# Designing a minibinder against a CENP-V/GFA domain protein

An arginine on one of the target's helices offers a binder two kinds of chemistry: a long hydrocarbon stem to lie against and a positive tip to pair with. The target is a CENP-V/GFA domain-containing protein from Gammaproteobacteria, and the sequence shown may be just one domain of it.

Target sequence: MDSYDGNCGCGKVTFSLSLPKLLHQYSPRKCDCDFCVARDIAYLSDPEGLLDIECSEPLDVQRQGSDQAEFVSCPHCKSVIAATFQAREKRVGAVNAALLQARSALGESMVVSPKVLTPAQKVARWQTLWLTVKMPGGARR

Starting design, a helical minibinder of 68 residues: NLSKKEKKENKRAEAIAEFALEIAIAKGDKELSEILRSIIERMKEAMKKGETVKELMQEIIEILKARQ

This is the structural model for those sequences.
């Protein structure tokens, strides 16, 4: 397991990302939904990985439309840190790869279209591919 | 010419194939990953031509079953 640091645009939110592979072995996933396209987000995850998010203030947590996932953002600069989903026993998620300090080491991104999956298929995809997320309690909604 | 319903079914099948590819990559299965990339490209070409991708999806299912 290797650890990689990152932060939001203003520096108020920091995180560490633990992954079982080197960054160049990952191809971040660009979701083609309007929200993610507008923000040019590419997501990085590994089912054996861990994202540990730290912030001195409650994180901003929002859903988009009828989507089941929650987007975690900096309460100050509004940078999207991760997409998350609260499963029964743990929170899973995928981090915004652009926020990693070592982001230049990442492999080439690939486009995916999970928006056309059924709600159950989206949940299955998240629980299969996403990493474990730890974040402070008391999110701002 | 495909109906609105058939076009939605095509896009969903492609997204499921992409999900299978993501799993193969995560497992480090390079052979399966190359096979799935090839079938997904064939799905994209069929969709450009207005053709159904049901047979290509069945091909993926057969391959996954054979590798269990």
């Amino acid at each position: 397991m290797d650890s990689y640091d990152g932060n939001c645009g203003c520096g108020k939110v920091t995180f560490s990302l633990s992954l079982p592979k080197l960054l160049h072995q990952y191809s971040p996933r660009k979701c083609d939904c309007d929200f993610c396209v507008a923000r040019d987000i590419a997501y990085l995850s590994d089912p054996e990985g861990l994202l540990d998010i730290e912030c001195s203030e409650p994180l901003d947590v929002q859903r988009q439309g009828s989507d089941q996932a929650e987007f975690v953002s900096c309460p100050h600069c509004k940078s999207v840190i991760a997409a998350t989903f609260q499963a029964r026993e743990k929170r899973v998620g995928a981090v915004n790869a652009a926020l990693l300090q070592a982001r230049s080491a990442l492999g080439e991104s690939m486009v995916v279209s999970p928006k056309v999956l059924t709600p159950a298929q989206k949940v299955a995809r998240w629980q299969t591919l996403w990493l474990t997320v730890k974040m402070p309690g008391g999110a701002r909604r | 010419n495909l109906s609105k319903k058939e076009k939605k079914e095509n896009k969903r099948a492609e997204a499921i194939a992409e999900f299978a590819l993501e799993i193969a990559i995560a497992k480090g299965d390079k052979e399966l990953s190359e096979i799935l990339r090839s079938i997904i490209e064939r799905m994209k070409e069929a969709m450009k031509k207005g053709e159904t991708v049901k047979e290509l999806m069945q091909e993926i299912i057969e391959i996954l079953k054979a590798r269990q």

That arginine is Arg125, and the binder meets it with Phe19 and Glu22 of its first helix. Along the same helix, Arg12 hydrogen-bonds to the backbone of target Val116, Ala15 rests on target Leu117, and Ile23 lies against target Thr128.

All structures and changes in binding here are computed, and none is measured. Each variant is made from the best design so far, called the reference, and compared with it. Mutations always refer to the binder.

Variant 1. F19H replaces the phenyl ring that lies against target Ala124, Arg125 and Leu129. The mutation is predicted to be harmful. No reliable bound arrangement emerges, so there are no new contacts to inspect. Histidine is smaller and more polar than phenylalanine, and probably covers this largely nonpolar patch less well.

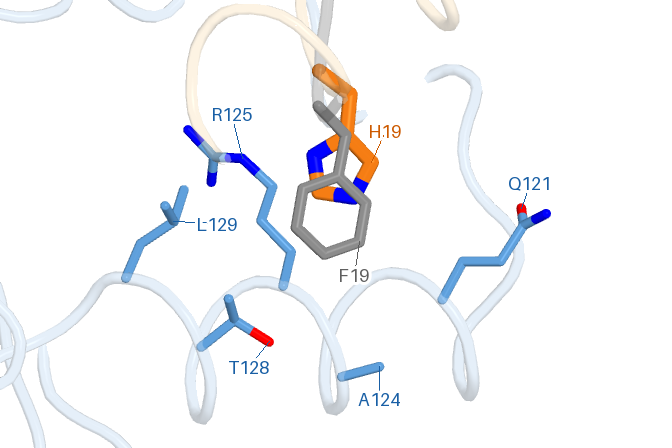
F19H, with the old side chain in gray, the new one in orange, and target Gln121, Ala124, Arg125, Thr128 and Leu129 in blue. Only one of the repeated predictions is pictured each time, with dashes for its possible hydrogen bonds; the discussion ignores those that don't recur across predictions.

Variant 2. E18L, F19E and I25M all alter the first helix. Phe19 sits on the patch around target Arg125, while Glu18 only grazes target Val111, Val112 and Ser113, and Ile25 grazes target Lys21. The variant scores below the reference, and its position on the target is uncertain. Trading a ring for a charge is a plausible cause, but the three effects cannot be separated.

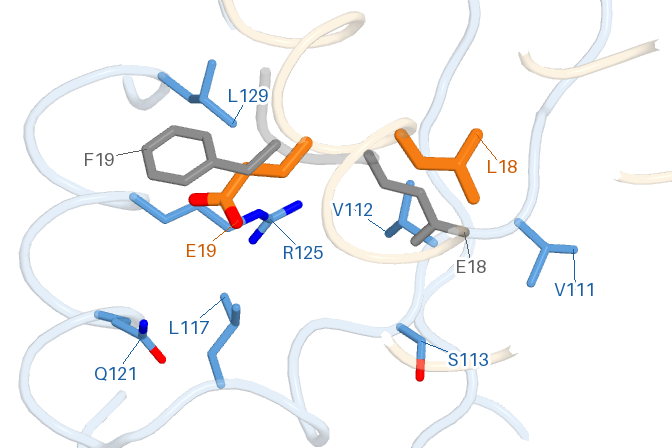
F19E and E18L, with target residues including Val112, Arg125 and Leu129.

Variant 3. E18I changes only the glutamate that skims target Val111, Val112 and Ser113. The result is a predicted gain, and this design becomes the reference. Ile18 settles against target Val112, and binder Ala15 picks up a contact with target Ser113. A branched hydrocarbon probably suits the valine better than a carboxylate, which prefers to stay in water.

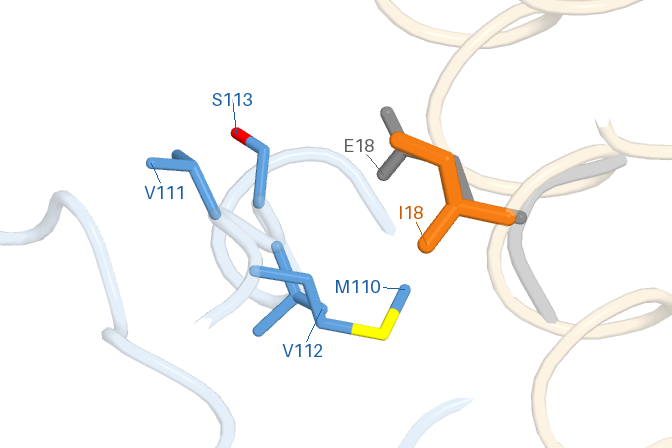
E18I beside target Met110, Val111, Val112 and Ser113.

Variant 4. F19W enlarges the ring, which in the new reference leans on target Arg125. This variant scores far above the reference, so Trp19 is carried forward with Ile18. The tryptophan spreads over target Gln121, Ala124 and Arg125 and hydrogen-bonds to Thr128. Binder Ala15 shifts from target Ser113 to Leu117, and binder Ala26 gains a backbone hydrogen bond to target Lys21. The indole likely fits because it combines a broad, flat face with an NH group that can reach the threonine.

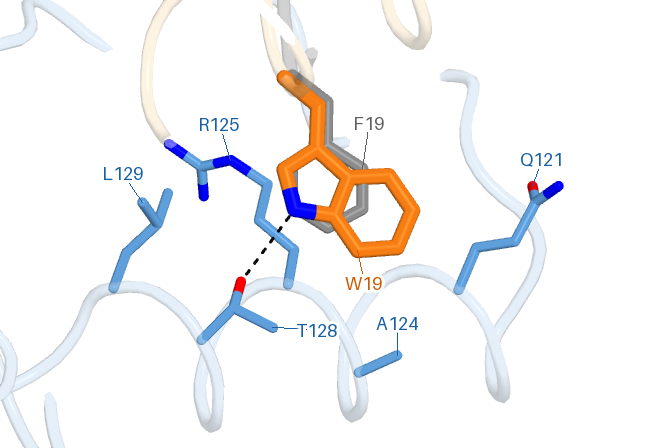
F19W among target Gln121, Ala124, Arg125, Thr128 and Leu129.

Variant 5. K11F, I25Q and I60A come together. Lys11 brushes target Val116, Ile25 now makes a backbone hydrogen bond to target Lys21, and Ile60, in the third helix, has no lasting target contact. The set is predicted to be harmless but no improvement, and the reference stays. Phe11 remains at the fringe and Gln25 keeps the hydrogen bond, as makes sense for a bond that uses the backbone.

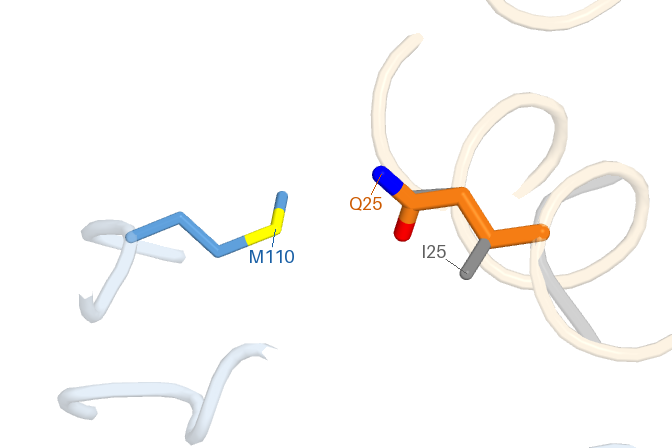
I25Q near target Met110.

Variant 6. L21A shortens a first-helix leucine that only just reaches target Met110. A predicted loss follows. Ala21 has no regular contact with the target, and although binder Glu22 adds packing against target Arg29, the bond from binder Ala26 to target Lys21 disappears. The leucine may help to support or position the helix despite its small direct contact.

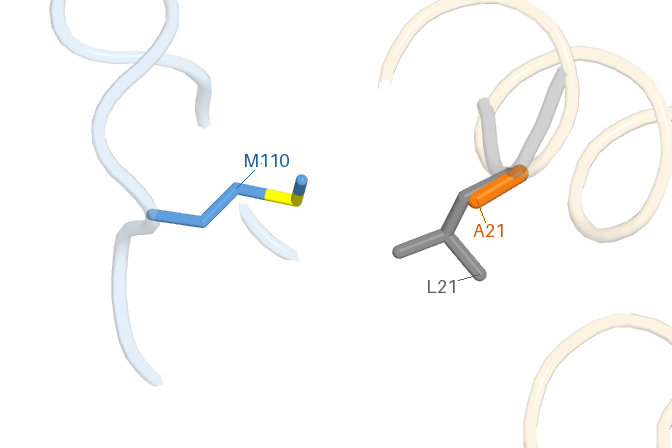
L21A near target Met110.

Variant 7. E34Q removes a charge from the second helix, at a residue with no persistent target contact. It scores level with the reference and is not kept. Gln34 also stays clear of the target, which probably explains the indifference.

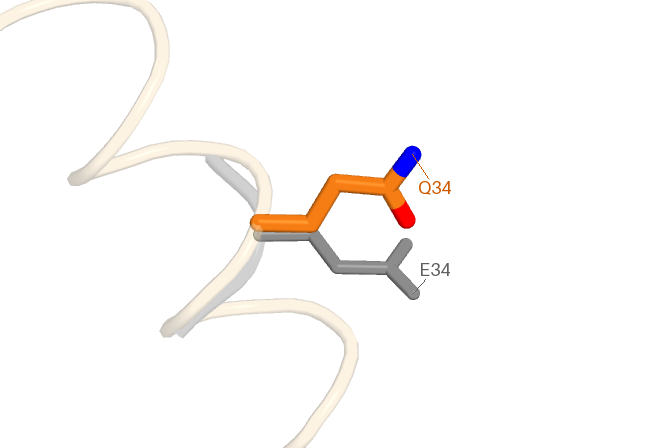
E34Q, with no target residue close enough to draw.

Variant 8. A15N, W19G and E22I alter the middle of the binding face. Ala15 touches target Leu117, and Trp19 spans target Gln121, Ala124, Arg125 and Thr128. Glu22 forms salt bridges with target Arg29 and Arg125 and rests on Leu129. The predicted loss is large, and the binder can no longer be placed with confidence. Removing both the indole and the negative charge could account for this, and glycine may also loosen the helix, but no single mutation can be blamed.

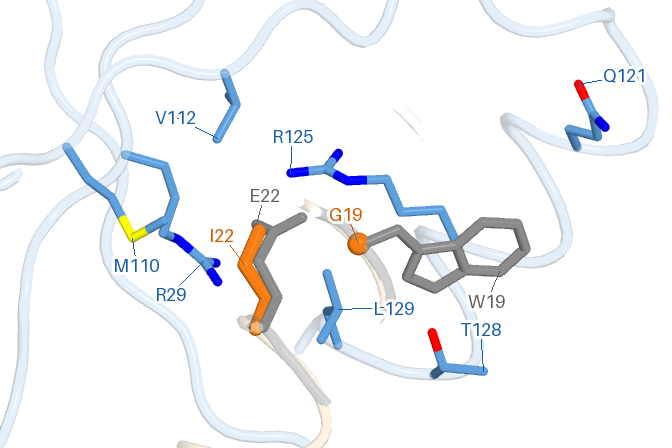
E22I and W19G laid onto the reference's pose, with target residues including Arg29, Arg125 and Thr128.

Variant 9. K11F now appears alone, replacing the lysine at the edge of target Val116. Predicted binding is essentially unchanged, and the reference keeps Lys11. The phenyl ring makes the same glancing contact, presumably burying too little surface to matter.

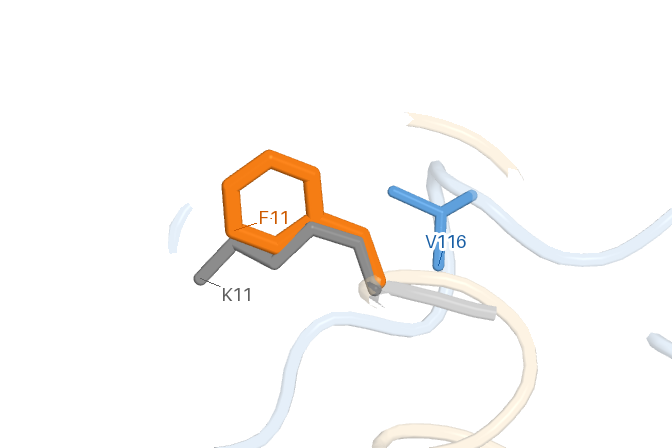
K11F beside target Val116.

Variant 10. E41A trims a second-helix glutamate that does not engage the target. The mutation is predicted to be harmless, with no gain to carry forward. Ala41 likewise finds no partner, and alanine is generally easy for a helix to accommodate.

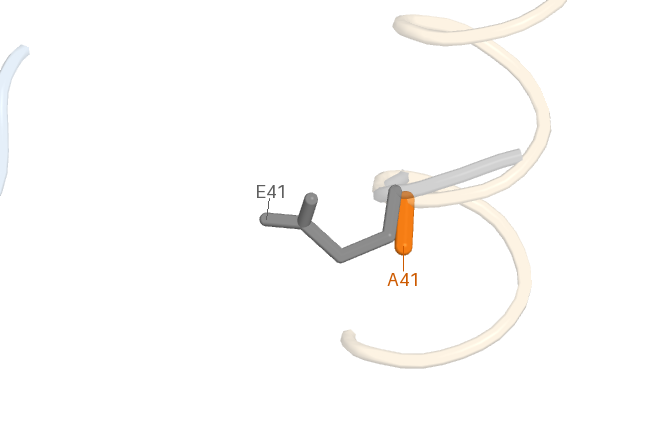
E41A, with no target residue within drawing distance.

Variant 11. R12S, A15L and L21M replace the arginine bonded to the backbone of target Val116, the alanine on target Leu117, and the leucine near target Met110. Together they score far below the reference. Ser12 lies against target Val116, Leu15 meets target Val112, Pro114, Val116 and Leu117, and Met21 has no settled contact. Binder Trp19 trades target Gln121 for Leu129, and binder Ala26 loses its bond to target Lys21. The bulkier Leu15 may displace the helix, or the missing Arg12 bond may matter more. In either case, new contacts do not guarantee a better fit.

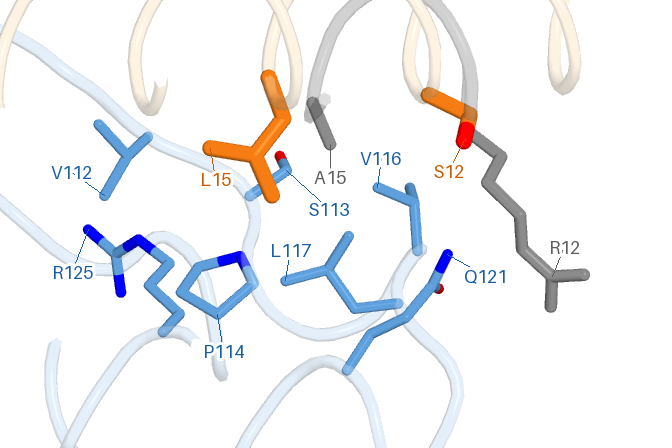
A15L and R12S, with target residues including Val112, Pro114, Val116 and Leu117.

Variant 12. I25Q, I60A and I63V change three isoleucines. Ile25 has its backbone bond to target Lys21, while Ile60 and Ile63 sit in the third helix, off the interface. The combination is predicted to be helpful, and all three mutations enter the reference. Gln25 only brushes target Lys21 and Met110, and Ala60 and Val63 remain out of contact, so the contacts do not explain the gain. Comparison with variants 5 and 9 hints at I63V, perhaps acting through the binder's fold, but that mutation is not isolated here.

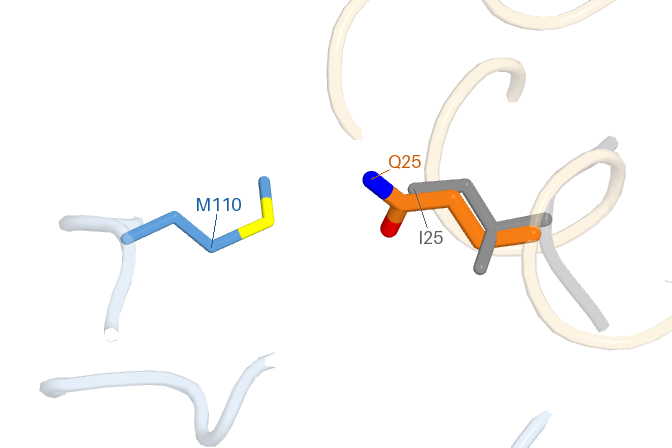
I25Q shown with target Met110.

Variant 13. W19Y exchanges one aromatic for another where the tryptophan now covers target Ala124 and Arg125 and bonds to Thr128. The change is predicted to be very harmful. Tyr19 contacts target Leu117 and Arg125 but lacks the Thr128 bond. Binder Ala15 moves from target Leu117 to Val116, binder Ile23 reaches target Leu129, and binder Ala26 loses its bond to target Lys21. Tyrosine can also donate a hydrogen bond, but its different shape seems to seat the helix differently.

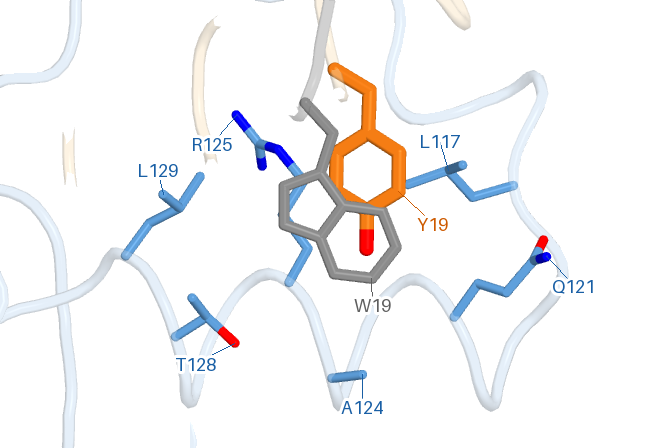
W19Y, with target residues including Leu117, Ala124, Arg125 and Thr128.

Variant 14. K27Y replaces a lysine at the end of the first helix, in faint contact with target Lys21. There is neither a predicted gain nor a loss, and the reference stands. Tyr27 makes no consistent target contact, suggesting that this side chain contributes little to the interface.

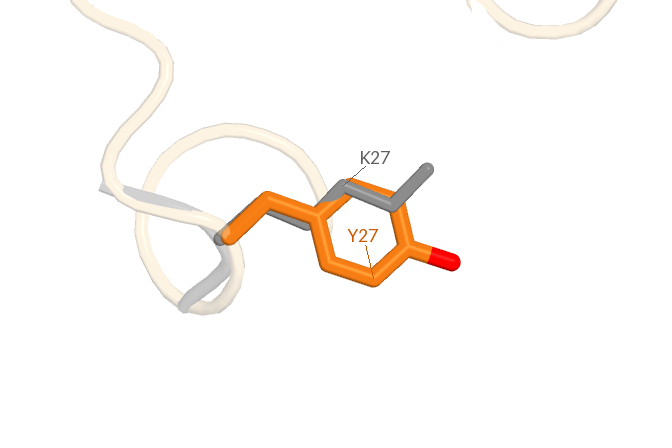
K27Y, with no target residue near enough to show.

Variant 15. G28A adds a methyl group in the loop after the first helix, where the glycine lightly touches target Lys21. The outcome is a large predicted loss. With no dependable model of the complex, contacts offer no explanation. Glycine can adopt backbone angles that strain other residues, and the turn out of the helix may need that freedom.

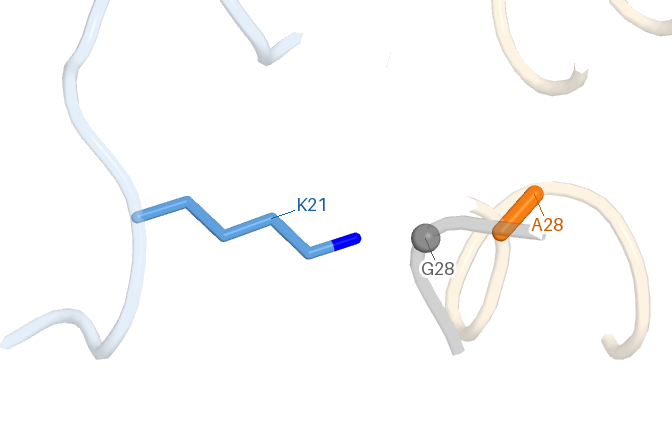
G28A near target Lys21.

Variant 16. E22Q neutralizes the glutamate that pairs with target Arg29 and Arg125 and lies on Leu129. It scores below the reference. Gln22 still touches target Arg29 and Leu129, and binder Trp19 gains a contact with that leucine, but both salt bridges are gone. Because glutamine is nearly the same size as glutamate, the missing charge is the likely cause.

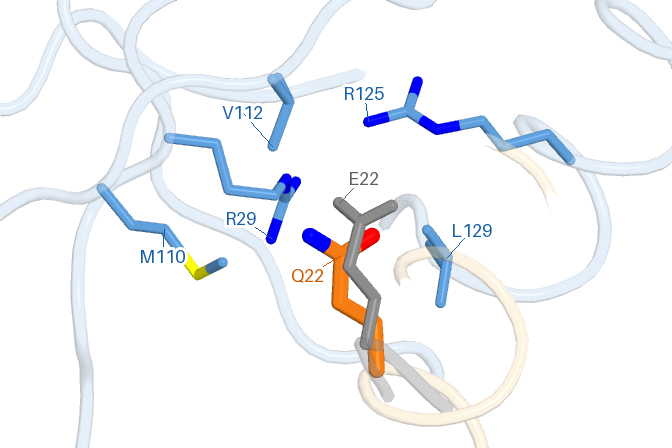
E22Q among target Arg29, Met110, Val112, Arg125 and Leu129.

The best design overall is variant 12, which carries E18I, F19W, I25Q, I60A and I63V. It scores far above the starting design, and its interface is predicted with confidence.

Final sequence: NLSKKEKKENKRAEAIAIWALEIAQAKGDKELSEILRSIIERMKEAMKKGETVKELMQEAIEVLKARQ

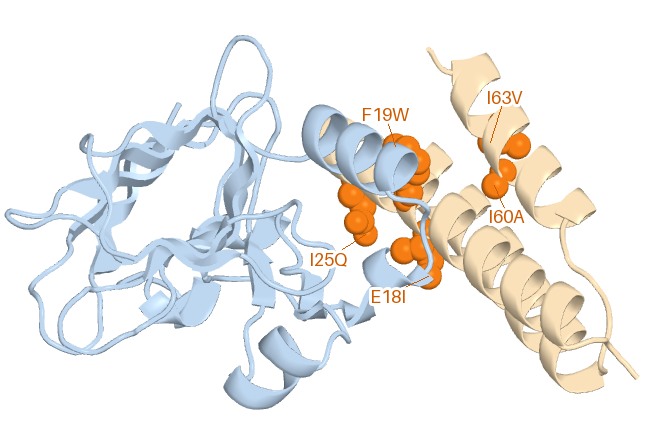
The whole final complex, with the target in pale blue, the binder in pale orange, and side chains that differ from the start as orange spheres.

Against this target, the predictions favor a binder helix that meets both the stem and the tip of target Arg125. Tryptophan is the best residue tried at binder position 19, where it covers target Ala124 and Arg125 and bonds to Thr128. One turn along, position 22 favors a negatively charged glutamate that pairs with target Arg29 and Arg125. At position 18, near target Val112, nonpolar isoleucine is preferred to glutamate.

Around this center, the best design keeps Arg12 bonded to the backbone of target Val116, a small Ala15 on target Leu117, and a nonpolar Ile23 on target Thr128. Its Ala26 rests on target Pro47 and makes a backbone bond to target Lys21. None of these four binder residues is mutated alone, so their requirements are less certain.

The predictions argue against smaller rings at binder position 19, neutralizing Glu22, shortening Leu21 or replacing the loop's Gly28, and more tentatively against enlarging Ala15. Binder positions 11, 27, 34 and 41 tolerate the substitutions tried but gain nothing from them in predicted binding.